The binder covered a mostly helical surface on a DUF3791 domain-containing protein from Adlercreutzia. The patch took in the start of the target chain and a spread of methionines and aromatic side chains, along with several acidic and basic residues.

The target sequence, which may be one domain of the protein: MKYARIIDAMARLGQMTPEEAMDVFYNAPLMPLIQEGVADLHCRSDEYLAKEILRDAGLPACDSPGPSSQSVER

The starting design, an 86-residue minibinder: SSEIDKYKFLMELLLKDLAEEIKNLPEVGEVEEIKKNVKEMSNNELLEASNKISEILEIYKDELGILATILMAIIRDIIKEVKAQQ

Here is the predicted structure of the unmutated complex.
Amino acid sequence: MKYARIIDAMARLGQMTPEEAMDVFYNAPLMPLIQEGVADLHCRSDEYLAKEILRDAGLPACDSPGPSSQSVER
Amino acid sequence: SSEIDKYKFLMELLLKDLAEEIKNLPEVGEVEEIKKNVKEMSNNELLEASNKISEILEIYKDELGILATILMAIIRDIIKEVKAQQ
């Protein structure tokens, strides 16, 4: 149940629908590396992989530990 | 790439998860066969496979949890996209 958990974690952390998360996952450059097990990626936690995919897509992850600087974004 | 190709890829990937979860159940053989062939299926074959997967998901939905939810979403999108191409 690895891929389902990654997609679910992406939806939760990225505050998107499961359908939106599936689209981001499909286009992720990291996804084929996870399938091939490059650098033991397939053994990493679902949340770790979800955060990496969101970051590569330029999307925020809502459970980031520290607050980001908010200068000029408003 | 087309929306159907995207859904075929996601279906194949999530069917790997499903086959693992039901590996000791009688339906695993059908799931493996669908997974093996999904990339080359016609639209009609995809609809037939989607119906078969839906039946399996209903039988085991309490055991499958989020996997069933995601696969049903893929199936719904396949049906919608195939109908849009007709």

All structures and effects on binding were computed by a predictive model, and none was measured.

Binder helix 1 ran from target Asp23 and Tyr26, past Met22, Phe25, Met31 and Gln35, to the stretch from Met1 to Ala4. Binder helix 4 also reached target Met1, Ala4 and Met22, covered Ile7 and Asp8, and came close to Glu19. Each design below was made by mutating the incumbent, meaning the best binder so far, and was ranked against it.

## Design 1: Leu13 to Trp

The model estimated that Leu13 to Trp greatly diminished binding. In the starting design, this helix 1 leucine nestled against target Tyr3, Phe25 and Gln35. With tryptophan, the binder could not be placed reliably, which suggested that the double ring was too large for the space. Leucine stayed.

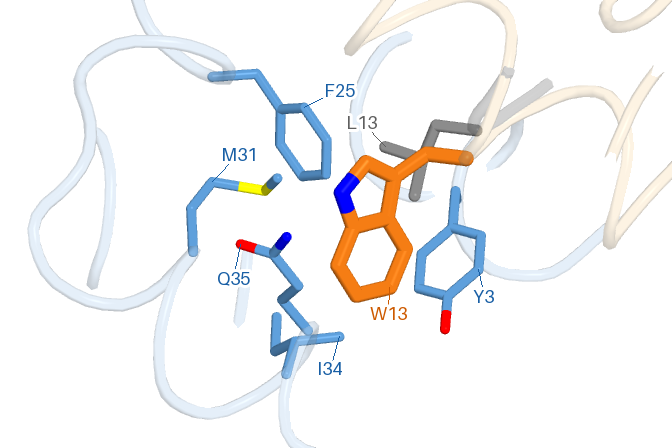
Binder Leu13 to Trp, with the old side chain in gray, the new one in orange and target residues, including Tyr3, Phe25 and Gln35, in blue. Only one of the repeated predictions is pictured each time, with dashes for its possible hydrogen bonds; some don't hold up in repeat predictions, and the text doesn't count them.

## Design 2: Leu13 to Tyr

With Leu13 mutated to Tyr, the binder was predicted to bind less strongly. The leucine's fit against target Tyr3, Phe25 and Gln35 again gave way to an uncertain pose. The penalty was smaller than for the bulkier tryptophan, consistent with a site of limited size, and the incumbent stood.

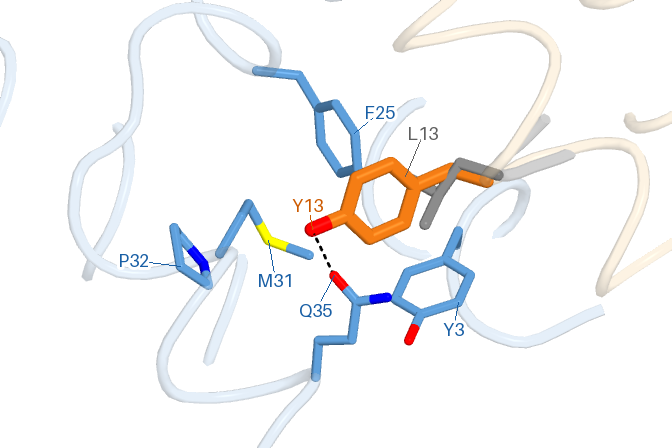
Binder Leu13 to Tyr, beside target Tyr3, Phe25, Met31 and Gln35.

## Design 3: Asp5 to Leu

The Asp5 to Leu variant was compared with the incumbent, and its predicted binding was judged about equivalent. Aspartate at this helix 1 position only grazed target Tyr26, and leucine did the same. A hydrophobic side chain apparently had little to bury itself against here, and the mutation was not kept.

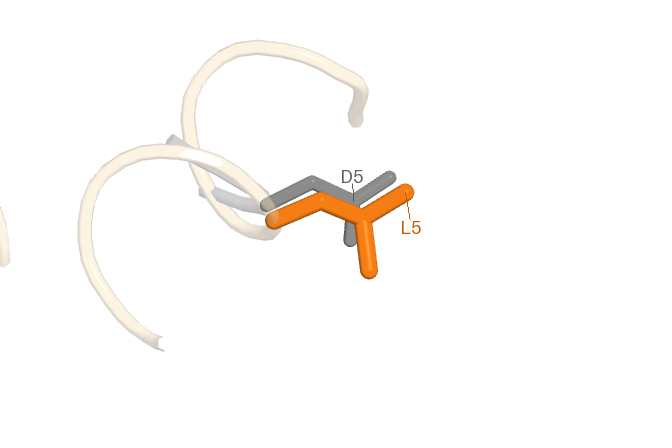
Binder Asp5 to Leu, with no target residue near enough to be drawn.

## Design 4: Glu21 to Arg

Mutating Glu21 to Arg was expected to compromise binding severely. The helix 1 glutamate had rested against target Met1, whereas the arginine variant had no dependable placement. With Lys2 and Arg5 in this part of the target, reversing the binder's charge may have turned attraction into repulsion. Glutamate was retained.

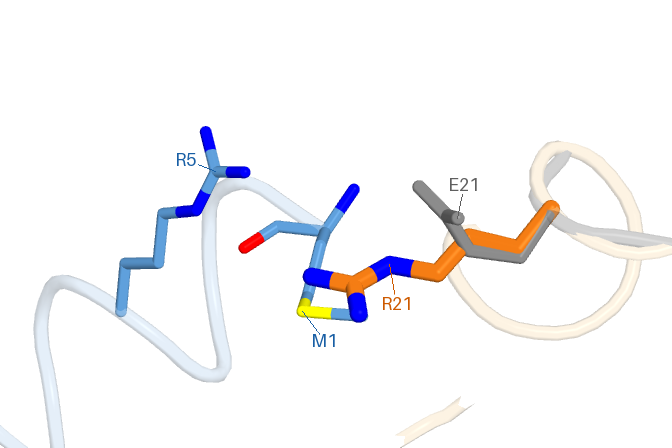
Binder Glu21 to Arg, overlaid on the incumbent's pose, with target Met1 and Arg5.

## Design 5: Glu21 to Ile

By the model's estimate, Glu21 to Ile weakened binding. Isoleucine could in principle suit the glutamate's neighbor, target Met1, but the resulting complex was uncertain and the mutation was dropped. Removing the negative charge cost less than reversing it, which fitted an electrostatic role for the glutamate.

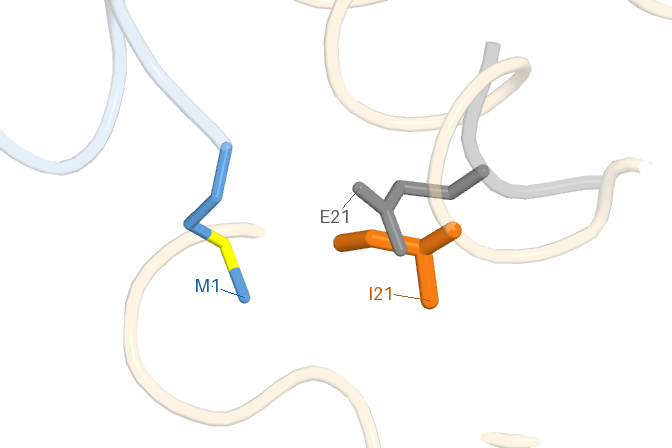
Binder Glu21 to Ile, next to target Met1.

## Design 6: Asp5 to Phe and Glu21 to Leu

Carrying Asp5 to Phe and Glu21 to Leu, the binder was predicted to hold the target less tightly. The old residues had brushed target Tyr26 and leaned on Met1, respectively, and the new ones could not be located with confidence. Neither mutation was isolated, though the earlier designs made loss of the glutamate the likelier cause. Both were discarded.

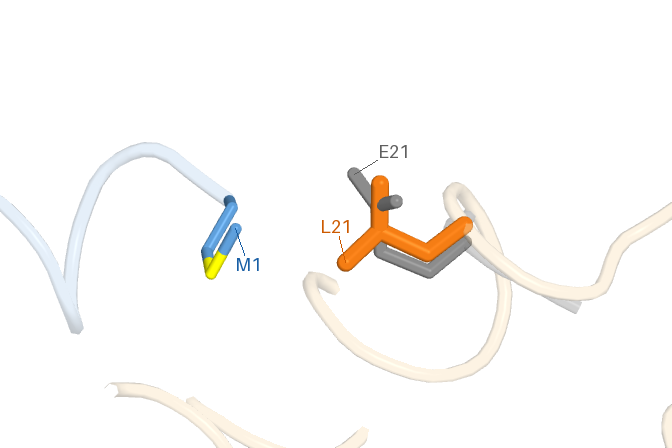
Binder Glu21 to Leu, next to target Met1.

## Design 7: Ile74 to Leu

Set against the incumbent, the Ile74 to Leu variant was judged better in computed binding. Both side chains at this helix 4 position lay against target Met22, and the new contacts appeared elsewhere on the helix. Binder Ile66 reached target Arg5, while binder Ile70 reached target Pro18 and Met22.

Leucine has the same volume as isoleucine but branches farther from the backbone and is more at home in a helix, so it may have let helix 4 settle more closely. This design became the incumbent.

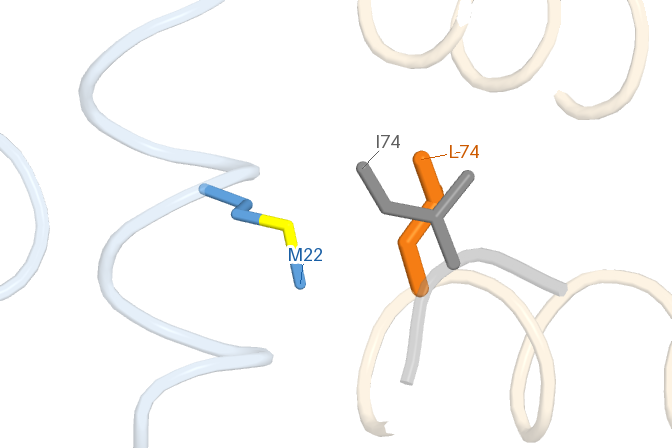
Binder Ile74 to Leu, beside target Met22.

## Design 8: Lys6 to Phe and Ile66 to His

Together, Lys6 to Phe and Ile66 to His were expected to impair binding greatly. On binder helix 1, Lys6 had formed a salt bridge with target Asp23 and lain against Tyr26. On helix 4, Ile66 had touched target Arg5 and Asp8.

No trustworthy pose emerged for the variant. Phenylalanine cannot form a salt bridge, and the histidine ring may have crowded the target helix, but their effects could not be separated. Neither was carried forward.

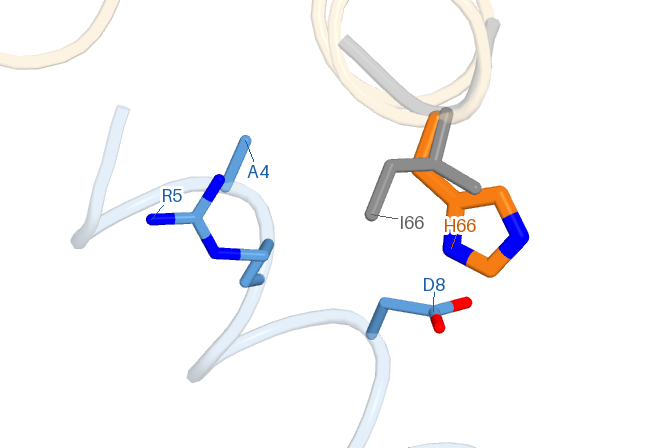
Binder Ile66 to His, overlaid on the incumbent's pose, with target Ala4, Arg5 and Asp8.

## Design 9: Leu14 to Met and Asp17 to Asn

The model estimated that Leu14 to Met with Asp17 to Asn sharply reduced binding. Both positions lay on helix 1, where Leu14 had contacted target Tyr3 and Ala4. Binder Asp17 had touched target Met1 and Tyr3 and hydrogen-bonded to the backbone of Tyr3 and Ala4.

The variant's position on the target was unresolved. A carboxylate suits the exposed backbone NH groups at the start of a helix, and neutral asparagine may have been a poor substitute, although the methionine could also have contributed. The incumbent was unchanged.

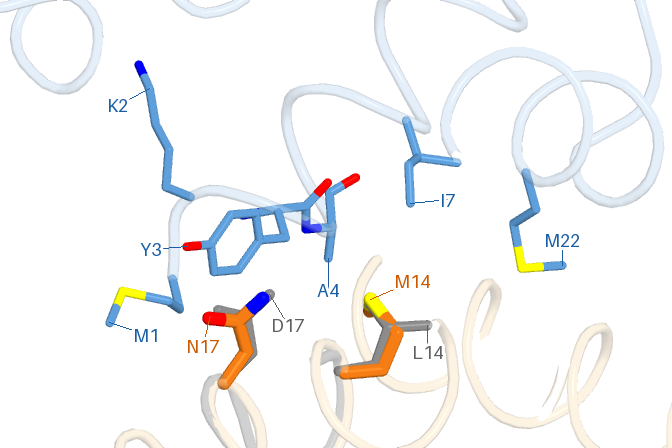
Binder Leu14 to Met and Asp17 to Asn, overlaid on the incumbent's pose, with target Met1 through Ala4, Ile7 and Met22.

## Design 10: Phe9 to Ile and Lys16 to Phe

With Phe9 mutated to Ile and Lys16 to Phe, the binder was predicted to bind about as strongly as before. On helix 1, the smaller residue at position 9 kept target Tyr26 but lost Met31. Position 16 went from skimming target Gln35 to resting on Tyr3.

Elsewhere, binder Leu10 gained target Tyr26 and binder Asp17 gained target Lys2, while binder Leu13 lost target Phe25. The gains and losses may have cancelled, and neither mutation was adopted.

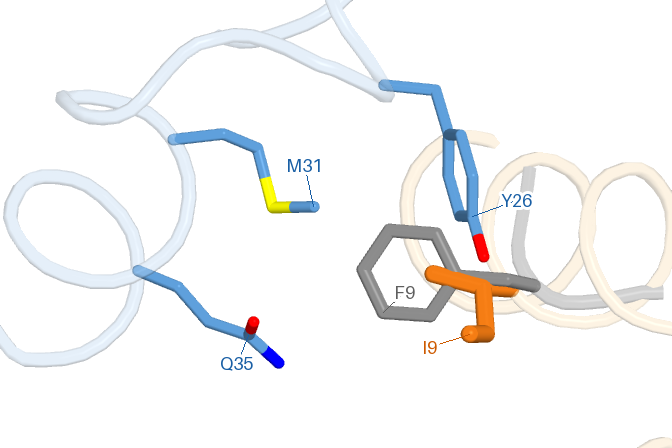
Binder Phe9 to Ile, with target Tyr26, Met31 and Gln35.

## Design 11: Leu10 to Val

When the Leu10 to Val variant was weighed against the incumbent, its modelled binding was far worse. The helix 1 leucine had reached target Met22, whereas the shorter valine met Phe25 and Tyr26. Binder Lys6 exchanged its salt bridge to target Asp23 for a hydrogen bond to Asn27, and binder Phe9 lost target Tyr26 and picked up Gln35. Binder Tyr7 now touched target Tyr26, and binder Ile66 lost target Arg5.

The pattern suggested that helix 1 had shifted into a less favorable position, for which the new contacts did not compensate. Leucine stayed.

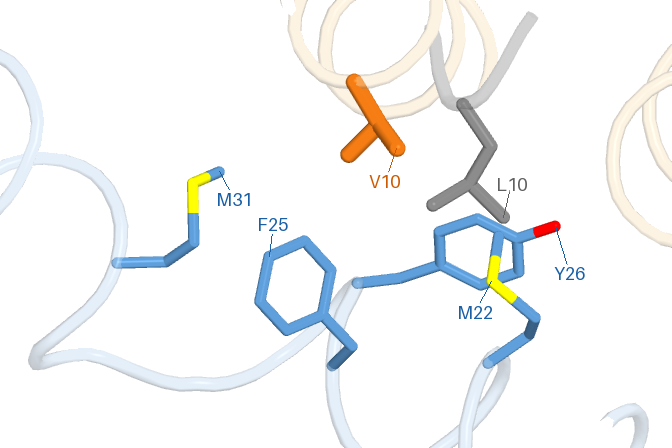
Binder Leu10 to Val, with target Met22, Phe25, Tyr26 and Met31.

## Design 12: Lys6 to Met and Asp17 to Val

Introducing Lys6 to Met and Asp17 to Val was expected to undermine binding severely. These nonpolar side chains could reproduce neither the lysine's salt bridge to target Asp23 nor the aspartate's hydrogen bonds to the backbone of target Tyr3 and Ala4. The model found no convincing arrangement for the complex. Either loss on helix 1 could have been responsible, and the pair was dropped.

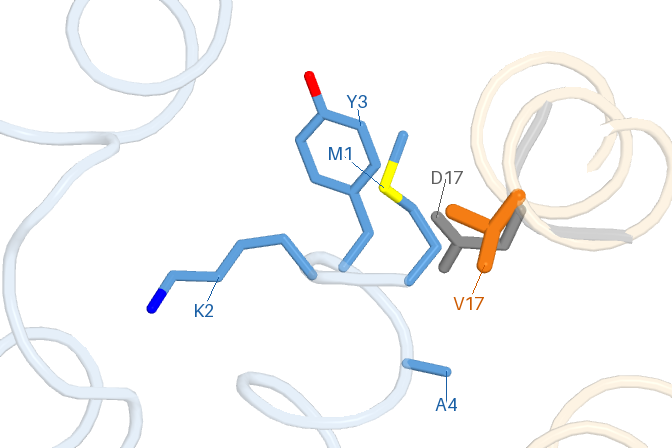
Binder Asp17 to Val, overlaid on the incumbent's pose, with target Met1, Lys2, Tyr3 and Ala4.

## Design 13: Leu67 to Ile and Asp77 to Asn

The model estimated that Leu67 to Ile with Asp77 to Asn boosted binding. On helix 4, Asp77 had placed a negative charge against target Glu19, and asparagine preserved the contact without the charge. Position 67 loosened to a faint touch on target Ala4, while binder Asp17 gained contact with target Lys2.

Relief of repulsion was the more plausible explanation, though no design tested it alone. Both mutations joined Leu74 in the new incumbent.

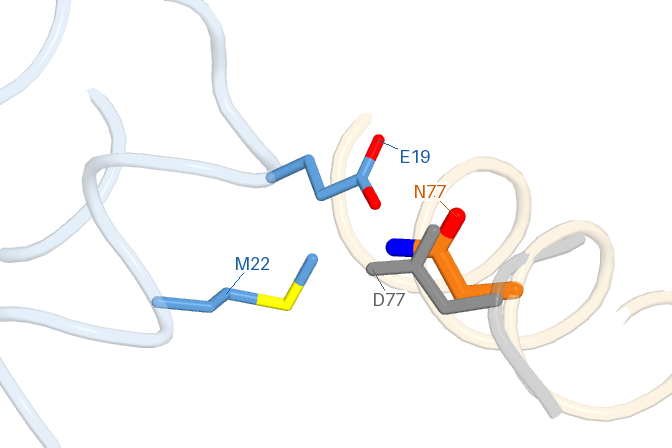
Binder Asp77 to Asn, with target Glu19 and Met22.

## Design 14: Phe9 to Ser and Leu10 to Phe

Given Phe9 to Ser and Leu10 to Phe, the binder was predicted to bind far less strongly. Binder Phe9 had covered target Tyr26 and Met31, whereas serine made no consistent contact. The new Phe10 kept target Met22 and added Phe25 and Tyr26. Binder Leu13 lost target Gln35, and binder Asp17 lost target Lys2 but gained a hydrogen bond to the backbone of Met1.

Lost hydrophobic cover at position 9, excess bulk at position 10, or both may have unsettled helix 1. The incumbent stood.

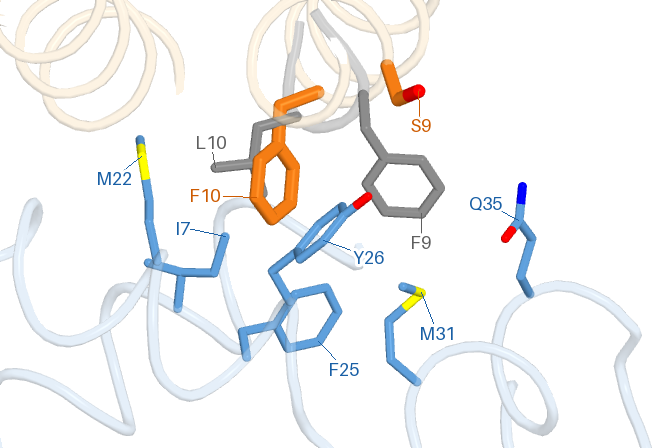
Binder Phe9 to Ser and Leu10 to Phe, with target residues including Met22, Phe25, Tyr26 and Met31.

## Design 15: Leu14 to Phe

The Leu14 to Phe variant was judged roughly equal to the incumbent in predicted binding. The ring retained the helix 1 leucine's contacts with target Tyr3 and Ala4 and extended to Ile7 and Met22. Binder Phe9 gained target Gln35, while binder Ile70 lost target Asp8. There seemed to be room for an aromatic residue, but the wider contact brought no clear advantage, and leucine was kept.

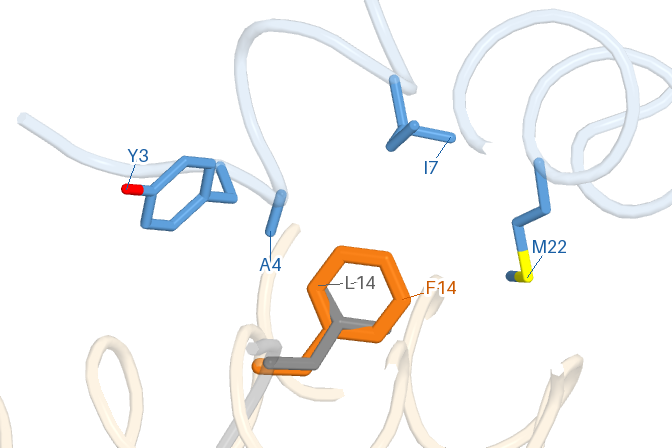
Binder Leu14 to Phe, with target Tyr3, Ala4, Ile7 and Met22.

## Design 16: Ile66 to Ala

Mutating Ile66 to Ala was expected to improve binding. In the incumbent, this helix 4 isoleucine lay against target Ala4 and Asp8, whereas alanine met Arg5 and Asp8. Binder Ile67 closed onto target Ala4 and binder Glu21 reached target Lys2, although binder Ile70 lost target Pro18.

A small, helix-favoring residue may have allowed a closer approach to the target's first helix. The mutation was kept.

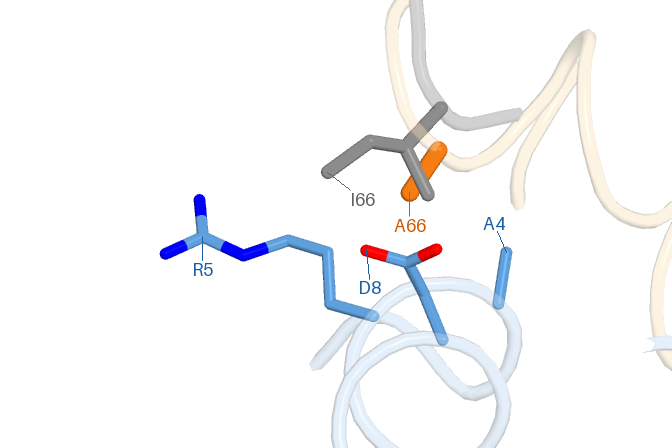
Binder Ile66 to Ala, with target Ala4, Arg5 and Asp8.

## The final design

Design 16 was the best overall, combining Ile66 to Ala, Leu67 to Ile, Ile74 to Leu and Asp77 to Asn, all on helix 4. Its predicted binding was far better than that of the starting design, and its interface was modelled with confidence.

Its sequence: SSEIDKYKFLMELLLKDLAEEIKNLPEVGEVEEIKKNVKEMSNNELLEASNKISEILEIYKDELGAIATILMALIRNIIKEVKAQQ

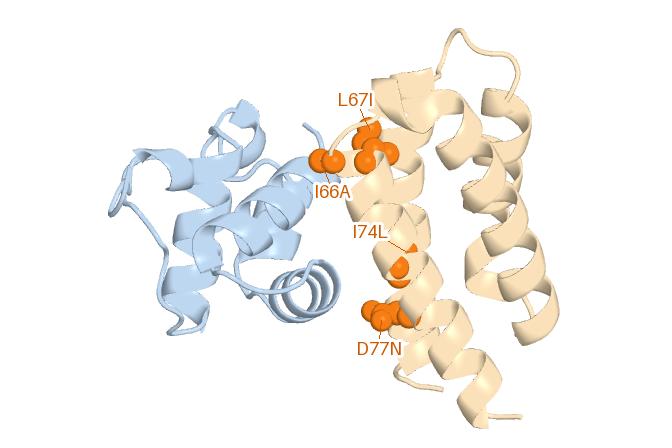
The final complex, with the target in pale blue, the binder in pale orange and the side chains that differ from the start as orange spheres.

## What this target wanted from a binder

On helix 1, the predictions favored a hydrophobic face of closely matched size, with binder Leu10 against target Met22 and binder Leu13 among target Tyr3, Phe25 and Gln35. They argued against valine at position 10 and tyrosine or tryptophan at 13. Position 14 accepted leucine or phenylalanine. Position 9 seemed to need a hydrophobic side chain over target Tyr26, although it was only mutated alongside other residues.

Around that face, the predictions favored keeping the binder's charges. In the final model, binder Lys6 formed a salt bridge with target Asp23, binder Glu21 formed another with target Lys2, and binder Asp17 hydrogen-bonded to the backbone of target Tyr3 and Ala4. Arginine and isoleucine were each disfavored at position 21, while the evidence for Lys6 and Asp17 came only from paired mutations.

On helix 4, binder Ile70 spanned target Ala4, Ile7, Asp8 and Met22, binder Ala73 sat against target Pro18 and Glu19, and binder Arg76 formed a salt bridge with target Glu19, though none of these positions was varied. Where the helix was varied, the predictions favored a small alanine at 66 and leucine over isoleucine at 74. They also favored neutral asparagine at 77, tested together with isoleucine at 67, which suggested keeping negative charge away from target Glu19.